# Nanobody design against small ribosomal subunit protein uS10

Target sequence: MAKQKIRIRLKAYDHRILDQSAEKIVETAKRSGASVSGPIPLPTEKSVYTILRAVHKYKDSREQFEMRTHKRLIDIVNPTPQTVDALMRLDLPSGVDIEIKL

Starting nanobody, numbered sequentially like the target: EVKLVESGGGLVQPGGSLRLSCAASGFGSFFIRMGWYRQTPGKQRDLVADIGIVGGTKYGDSVKGRFTISRDNTKNTVYLQMNSLKPEDTAVYYCAAGSFLGRGYKYWGQGTQVTVSS

Predicted structure:
Amino acid sequence: MAKQKIRIRLKAYDHRILDQSAEKIVETAKRSGASVSGPIPLPTEKSVYTILRAVHKYKDSREQFEMRTHKRLIDIVNPTPQTVDALMRLDLPSGVDIEIKL
Amino acid sequence: EVKLVESGGGLVQPGGSLRLSCAASGFGSFFIRMGWYRQTPGKQRDLVADIGIVGGTKYGDSVKGRFTISRDNTKNTVYLQMNSLKPEDTAVYYCAAGSFLGRGYKYWGQGTQVTVSS
């Protein structure tokens, strides 16, 4: 018999709200009686942007901006309908992107 | 972009059956709940049925025992089997889905007309 699993991937630029959100999900799932694996940190995605700045007196000004996307993986094992209902009521910050897989 | 595509509506005689389908396209993730609402002109949308990603169904009182909701996660599709249809079931049926935990987002289809008449 295959165990049912909900895989949640969280992404955010701010690691503090990401970890806070992951903790809320884990606690909520555990209180509903489901088993939880994680949160597991996934490799941080880094994007580097180069912007050329033009000024009247000084040419060839360049700046680089780094955007880091932090990621966490949570597996909820043997979730129940009560688990799903509890997660639906959970209030998470808008800066956290959530992806759900089976 | 996310689209919910409804199909299966139409005209049917009282006592007949219809099966509605709602397929999610353009979305690489699953909705934690999906379901059906219906609306008659001049009234608010009423819950018909919904189902969670791991089961757990809810039905409106007027359709219990006659309608069955099911979900195929391999196709990201939800179905509504409507049996023993009555004229009062005539409405526009909308597919709805919640895509994010705790954010109140629901995606809605364009609606499919179900008409039950002699």

All structures and effects described here are computed rather than measured, with each outcome judged from the predicted binding interface.

## Step 1: Phe30Asn + Arg103Lys

This pair outperforms the starting nanobody in silico and becomes the parent sequence. In CDR1, Asn30 keeps the backbone hydrogen bond to target Ile100 but gives up the phenyl ring's packing against target Ile100, Lys101 and Leu102. In CDR3, Lys103 loses arginine's hydrogen bonds to the target backbone. These losses do not explain the gain.

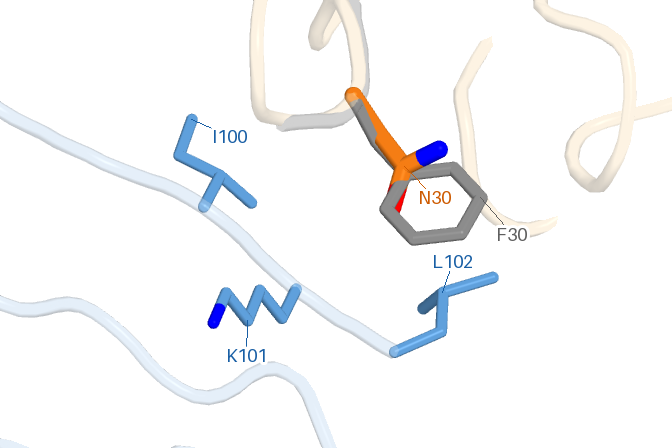
Phe30Asn beside target Ile100, Lys101 and Leu102, with the old side chain gray, the new one orange and target residues blue. The close-ups each come from a single predicted structure, whose polar contacts are dashed; the discussion ignores those that don't recur across predictions.

## Step 2: Ile32Leu + Val54Ile + Phe100Ile + Gly104Glu

Predicted affinity is far lower, and the parent sequence stays. Binder Ile32, Val54 and Phe100 all rest on largely nonpolar target surface in the parent. The variant cannot be placed reliably, so no single mutation can be blamed.

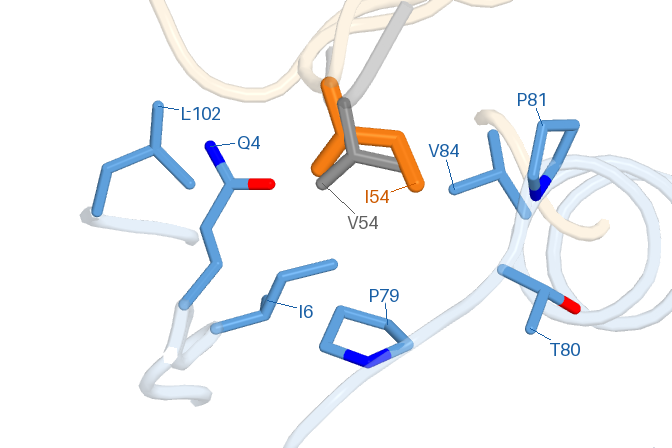
Val54Ile, overlaid on the parent's pose, near target Gln4, Ile6 and Pro79.

## Step 3: Ser29Asp + Ile32Val + Gly52Leu + Tyr105Gly

The calculation disfavors this set, which is dropped. Binder Asp29 might repel target Glu99, which the serine touches, and Val32 might fill less space against target Val84, Leu87 and Met88. Both ideas are tentative because the variant's pose is uncertain.

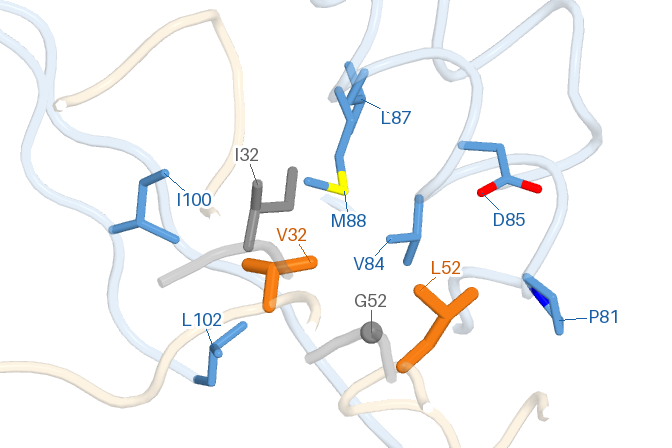
Ile32Val and Gly52Leu with target Pro81, Val84, Leu87 and Met88.

## Step 4: Ile32Met + Arg33Tyr + Val54Ser + Gly56Met

These mutations are predicted to be severely damaging and are discarded. No dependable pose emerges. Binder Tyr33 cannot reproduce arginine's salt bridge to target Asp85, and Ser54 offers less nonpolar surface than valine, so either could contribute.

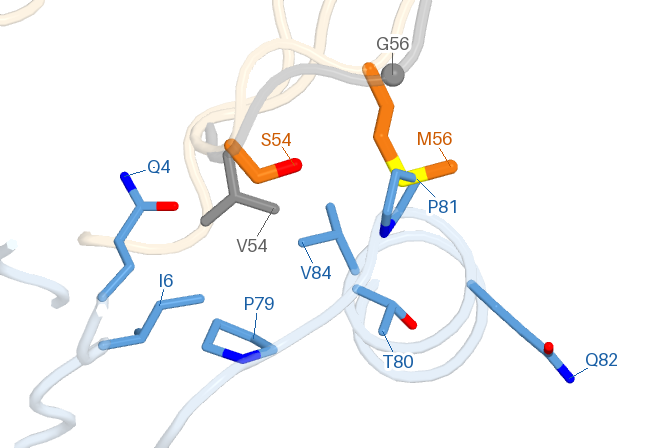
Val54Ser and Gly56Met, overlaid on the parent's pose, near target Pro79, Thr80 and Pro81.

## Step 5: Gly28Lys + Ile32Leu + Gly102Gln + Lys103Arg

Predicted affinity is higher, and all four mutations carry forward. Binder Lys28 gains contact with the oppositely charged target Glu99, while Leu32 keeps isoleucine's partners. Binder Gln102 loses a backbone hydrogen bond to target Leu90, and the restored Arg103 has no stable contact. Nearby, binder Phe100 and Leu101 newly reach target Ile25 and Leu92, respectively, so better CDR3 packing may contribute.

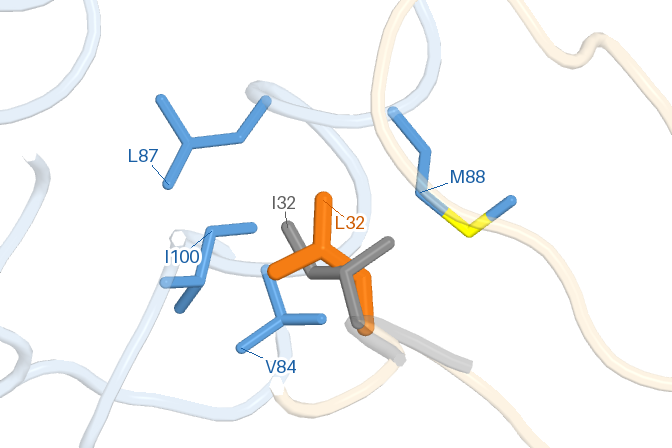
Ile32Leu among target Val84, Leu87, Met88 and Ile100.

## Step 6: Phe100Ile + Leu101Gly

The calculation favors this pair, making it the parent sequence. Binder Ile100 takes over the hydrophobic patch around target Ile25, Ile98 and Ile100, also touching target Leu90 and Leu92. Binder Gly101 trades leucine's packing for backbone hydrogen bonds with target Leu87 and Met88. The smaller residues plausibly let CDR3 settle against that helix.

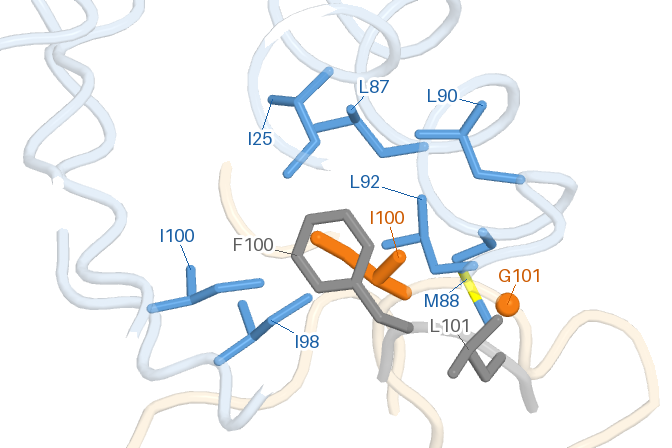
Phe100Ile and Leu101Gly with target Ile25, Leu87, Met88 and Leu92.

## Step 7: Ser29Asn + Arg33Ser + Ser99Thr + Ile100Arg

This variant underperforms in silico and is set aside. Binder Asn29 loses a hydrogen bond to the target backbone, and Ser33 loses the salt bridge to target Asp85. Binder Arg100 brings charge to the hydrophobic patch and covers less of it. Any of these could be costly.

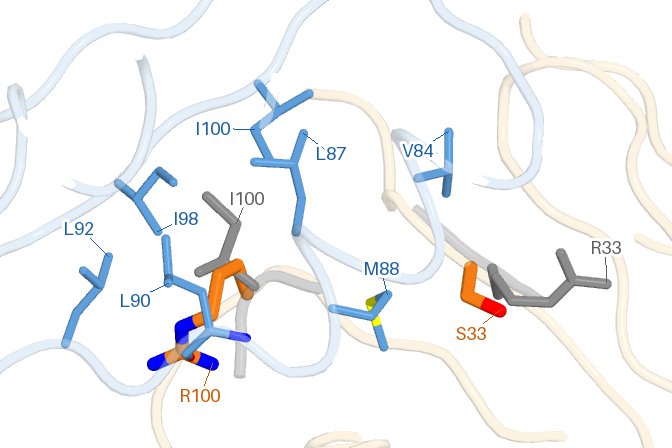
Ile100Arg and Arg33Ser with target Met88, Leu92 and Ile98.

## Step 8: Val54Ile + Gly56Asp

The pair is predicted to be tolerated, with no clear gain, so the parent sequence stays. In CDR2, Ile54 adds a backbone hydrogen bond to target Gln4 and exchanges contact with target Ile6 for Pro81 and Val84. Binder Asp56 meets target Pro81 but lies near target Asp85, where repulsion may offset the added contacts.

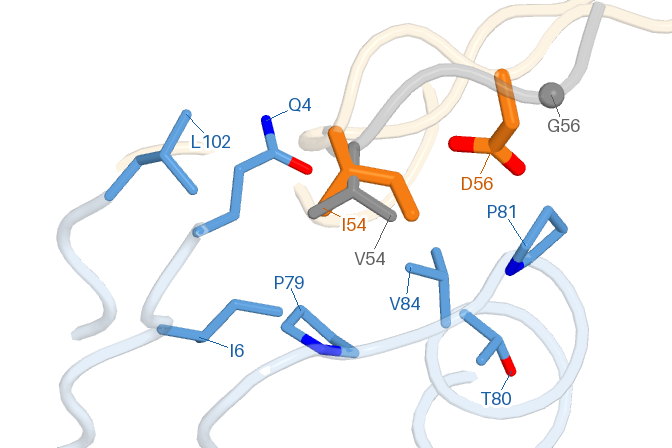
Val54Ile and Gly56Asp with target Gln4, Pro81 and Val84.

## Step 9: Arg33Asp + Gly56Ser

Predicted affinity is lower, and neither mutation is kept. Binder Asp33 still touches target Met88 but replaces the salt bridge to target Asp85 with a pairing of like charges. That reversal seems a likelier cause than binder Ser56, which rests against target Pro81.

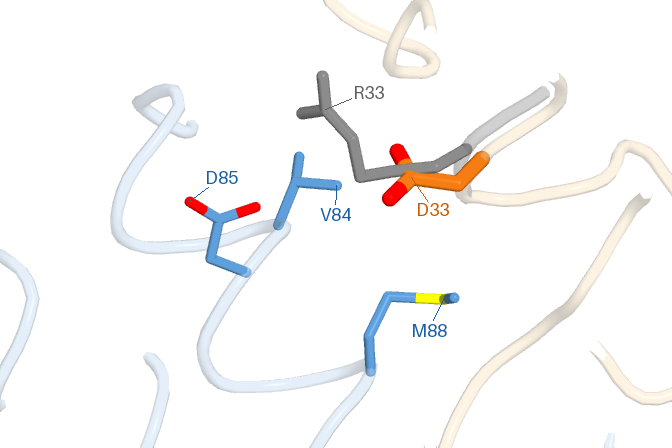
Arg33Asp beside target Val84, Asp85 and Met88.

## Step 10: Gly52Leu + Val54Ile + Gly56Asp + Gly98Arg

This combination is predicted to be advantageous and becomes the parent sequence. Where the glycines offered little, binder Leu52 now covers target Pro81 and Val84, and Arg98 lies against target Met88. Binder Ile54 repeats its step 8 contacts. Since Val54Ile + Gly56Asp alone is neutral, the gain appears to need Leu52, Arg98 or both, perhaps because they cover more of the helix.

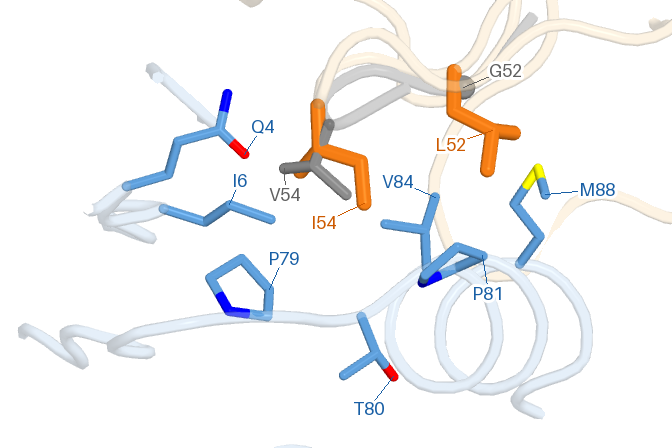
Val54Ile and Gly52Leu with target Gln4, Pro81 and Val84.

## Step 11: Asn30Gly + Leu32Pro + Ser99Pro + Gly101Ser

The calculation strongly disfavors this set, and it is dropped. Binder Pro32 no longer reaches target Val84 or Leu87. Binder Gly30 and Ser101 lose hydrogen bonds to target Leu102 and Leu87, respectively, although Ser101 gains one to target Leu90. The prolines may also distort their loops.

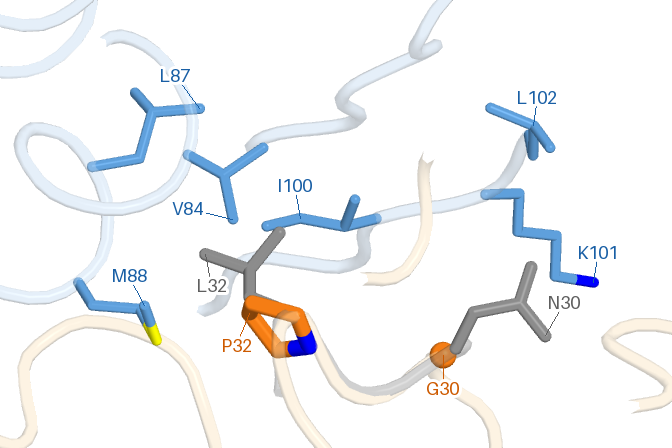
Leu32Pro and Asn30Gly with target Val84, Leu87, Ile100 and Leu102.

## Step 12: Asp56Thr + Arg98Gln

Predicted affinity is essentially unchanged, and the parent sequence is retained. Binder Thr56 and Gln98 preserve the contacts with target Pro81 and Met88. Neither original charge seems necessary, which hints that Leu52 matters more in step 10.

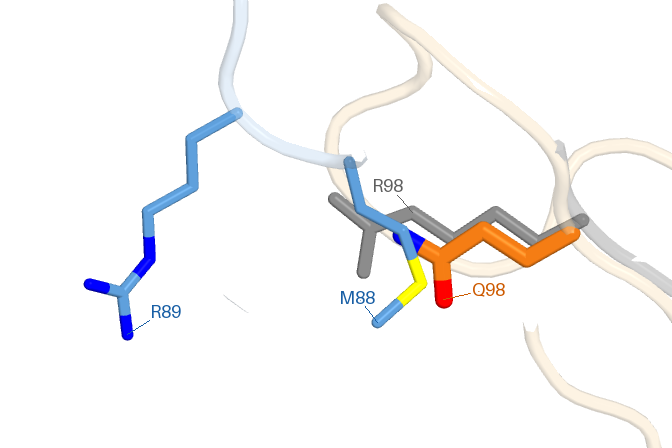
Arg98Gln beside target Met88 and Arg89.

## Step 13: Arg33Ile + Leu52Trp

Together these underperform in silico and are not kept. Binder Trp52 touches more of the helix than leucine does, but Ile33 forfeits the salt bridge, and binder Leu32 and Ile53 lose contact with target Val84. The bulky ring may displace its neighbors, though its effect cannot be separated from the lost charge.

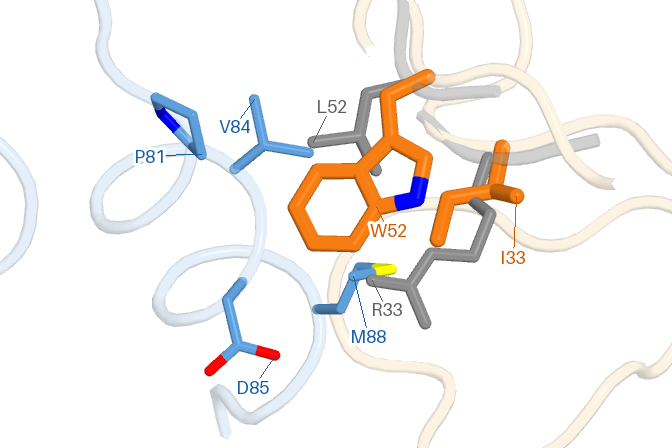
Leu52Trp and Arg33Ile with target Pro81, Val84, Asp85 and Met88.

## Step 14: Ser29Met + Ile53Leu

Predicted affinity is much lower, leaving the parent sequence in place. Binder Met29 loses serine's hydrogen bond to the backbone of target Ile100, while Leu53 shifts from target Leu102 to Asp85. Hydrogen bonds from binder Asn30 to target Leu102 and binder Ile54 to target Gln4 also disappear. This suggests a shifted pose, for which a new salt bridge between binder Arg103 and target Asp91 does not compensate.

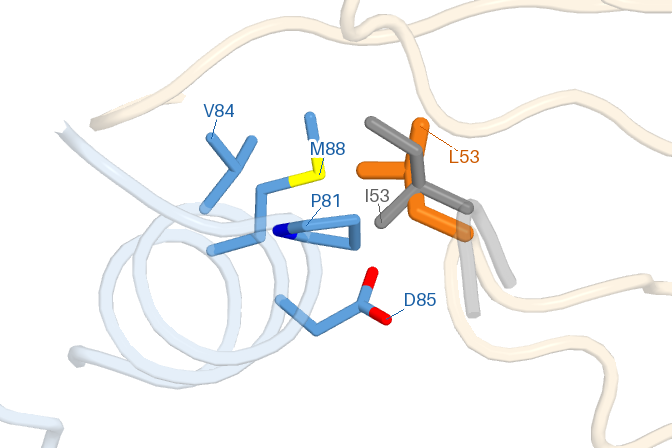
Ile53Leu near target Val84 and Asp85, with the parent overlaid on the variant's pose.

## Step 15: Lys28Thr + Asn30Gly + Arg33Ala + Ile53Val

This set is predicted to be highly damaging and is discarded. Binder Gly30 loses the hydrogen bonds to target Ile100 and Leu102, Ala33 loses the salt bridge, and Val53 swaps target Val84 for Ile6. CDR1 appears to loosen from both strand and helix.

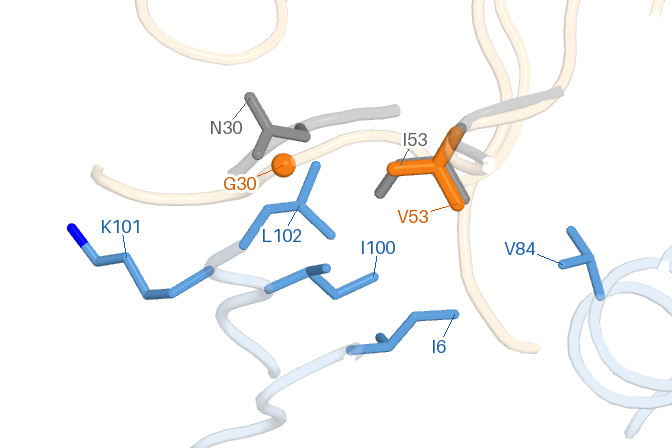
Ile53Val and Asn30Gly with target Ile6, Ile100 and Leu102.

## Step 16: Lys28Thr + Ile53Val + Asp56Ser + Arg98Ala

The calculation rates this variant about level with the parent sequence, which stays. Binder Thr28 gains a backbone hydrogen bond to target Lys101, Val53 retains target Leu102, and Ser56 and Ala98 only graze the helix. Because Lys28Thr and Ile53Val are tolerated here, Asn30Gly + Arg33Ala probably accounts for the drop in step 15.

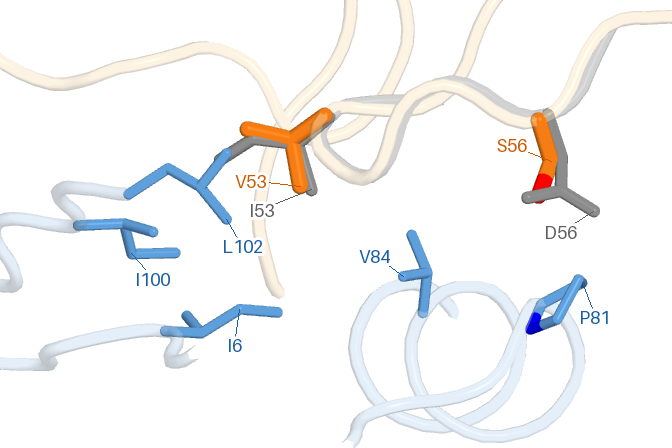
Ile53Val and Asp56Ser with target Pro81, Val84 and Leu102.

## Step 17: Leu32Ile + Leu52Phe + Ile54Pro + Ile100Leu

This variant underperforms by a wide margin in silico and is dropped. Binder Phe52 and Pro54 both leave target Pro81 and Val84, Ile32 loses target Leu87, and Leu100 loses target Ile25 and Leu92. Even binder Arg33 loses its salt bridge. All four replacements are nonpolar, suggesting that shape matters as well as hydrophobicity.

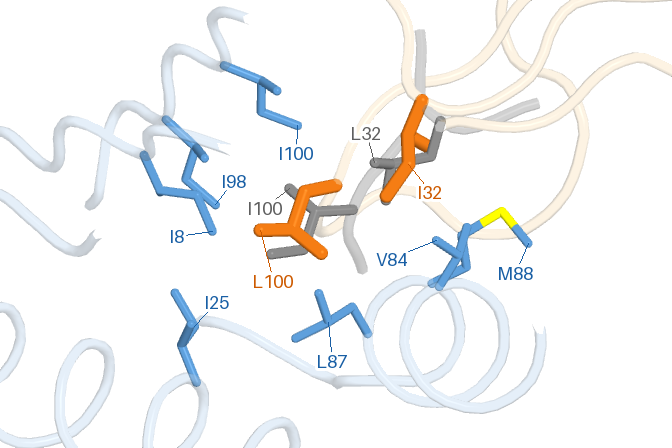
Ile100Leu and Leu32Ile with target Ile25, Leu87 and Ile98.

## The resulting design and what the target wants

The best design comes from step 10. It far outperforms the starting nanobody in silico, and its interface is predicted with confidence. It carries Gly28Lys + Phe30Asn + Ile32Leu + Gly52Leu + Val54Ile + Gly56Asp + Gly98Arg + Phe100Ile + Leu101Gly + Gly102Gln.

Final sequence: EVKLVESGGGLVQPGGSLRLSCAASGFKSNFLRMGWYRQTPGKQRDLVADILIIGDTKYGDSVKGRFTISRDNTKNTVYLQMNSLKPEDTAVYYCAARSIGQRGYKYWGQGTQVTVSS

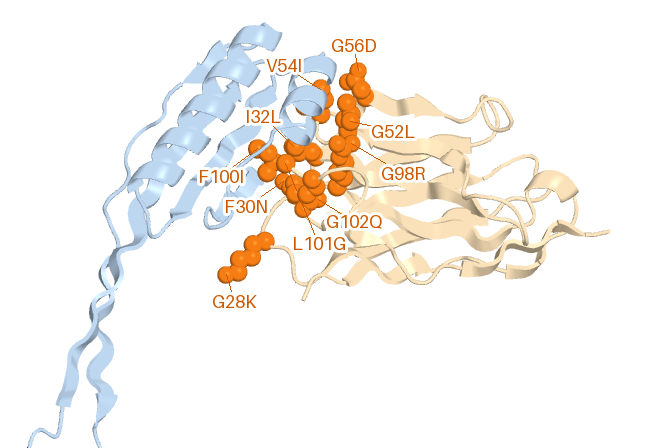
The final complex, with the target pale blue, the binder pale orange and side chains that differ from the start as orange spheres.

Because mutations come in groups, preferences at single positions are inferences. Along the target's last strand and terminal Leu102, the predictions favor small polar residues, binder Ser29 and Asn30, that hydrogen-bond to the backbone. On the target helix from Pro81 to Met88, they favor aliphatic packing from binder Leu32, Leu52 and Ile54, with binder Arg33 paired to target Asp85. Every variant replacing that arginine has lower predicted affinity.

In CDR3, the predictions favor binder Ile100 in the hydrophobic patch around target Ile25, Leu92 and Ile98, followed by a glycine whose backbone bonds to target Leu87 and Met88. Binder positions 28, 56 and 98 are more permissive, and position 53 accepts isoleucine or valine.

The calculation disfavors combinations that put negative charge at binder position 33, arginine at 100, aromatic bulk at 52, glycine at 30, larger residues at 29, or proline at 32, 54 or 99.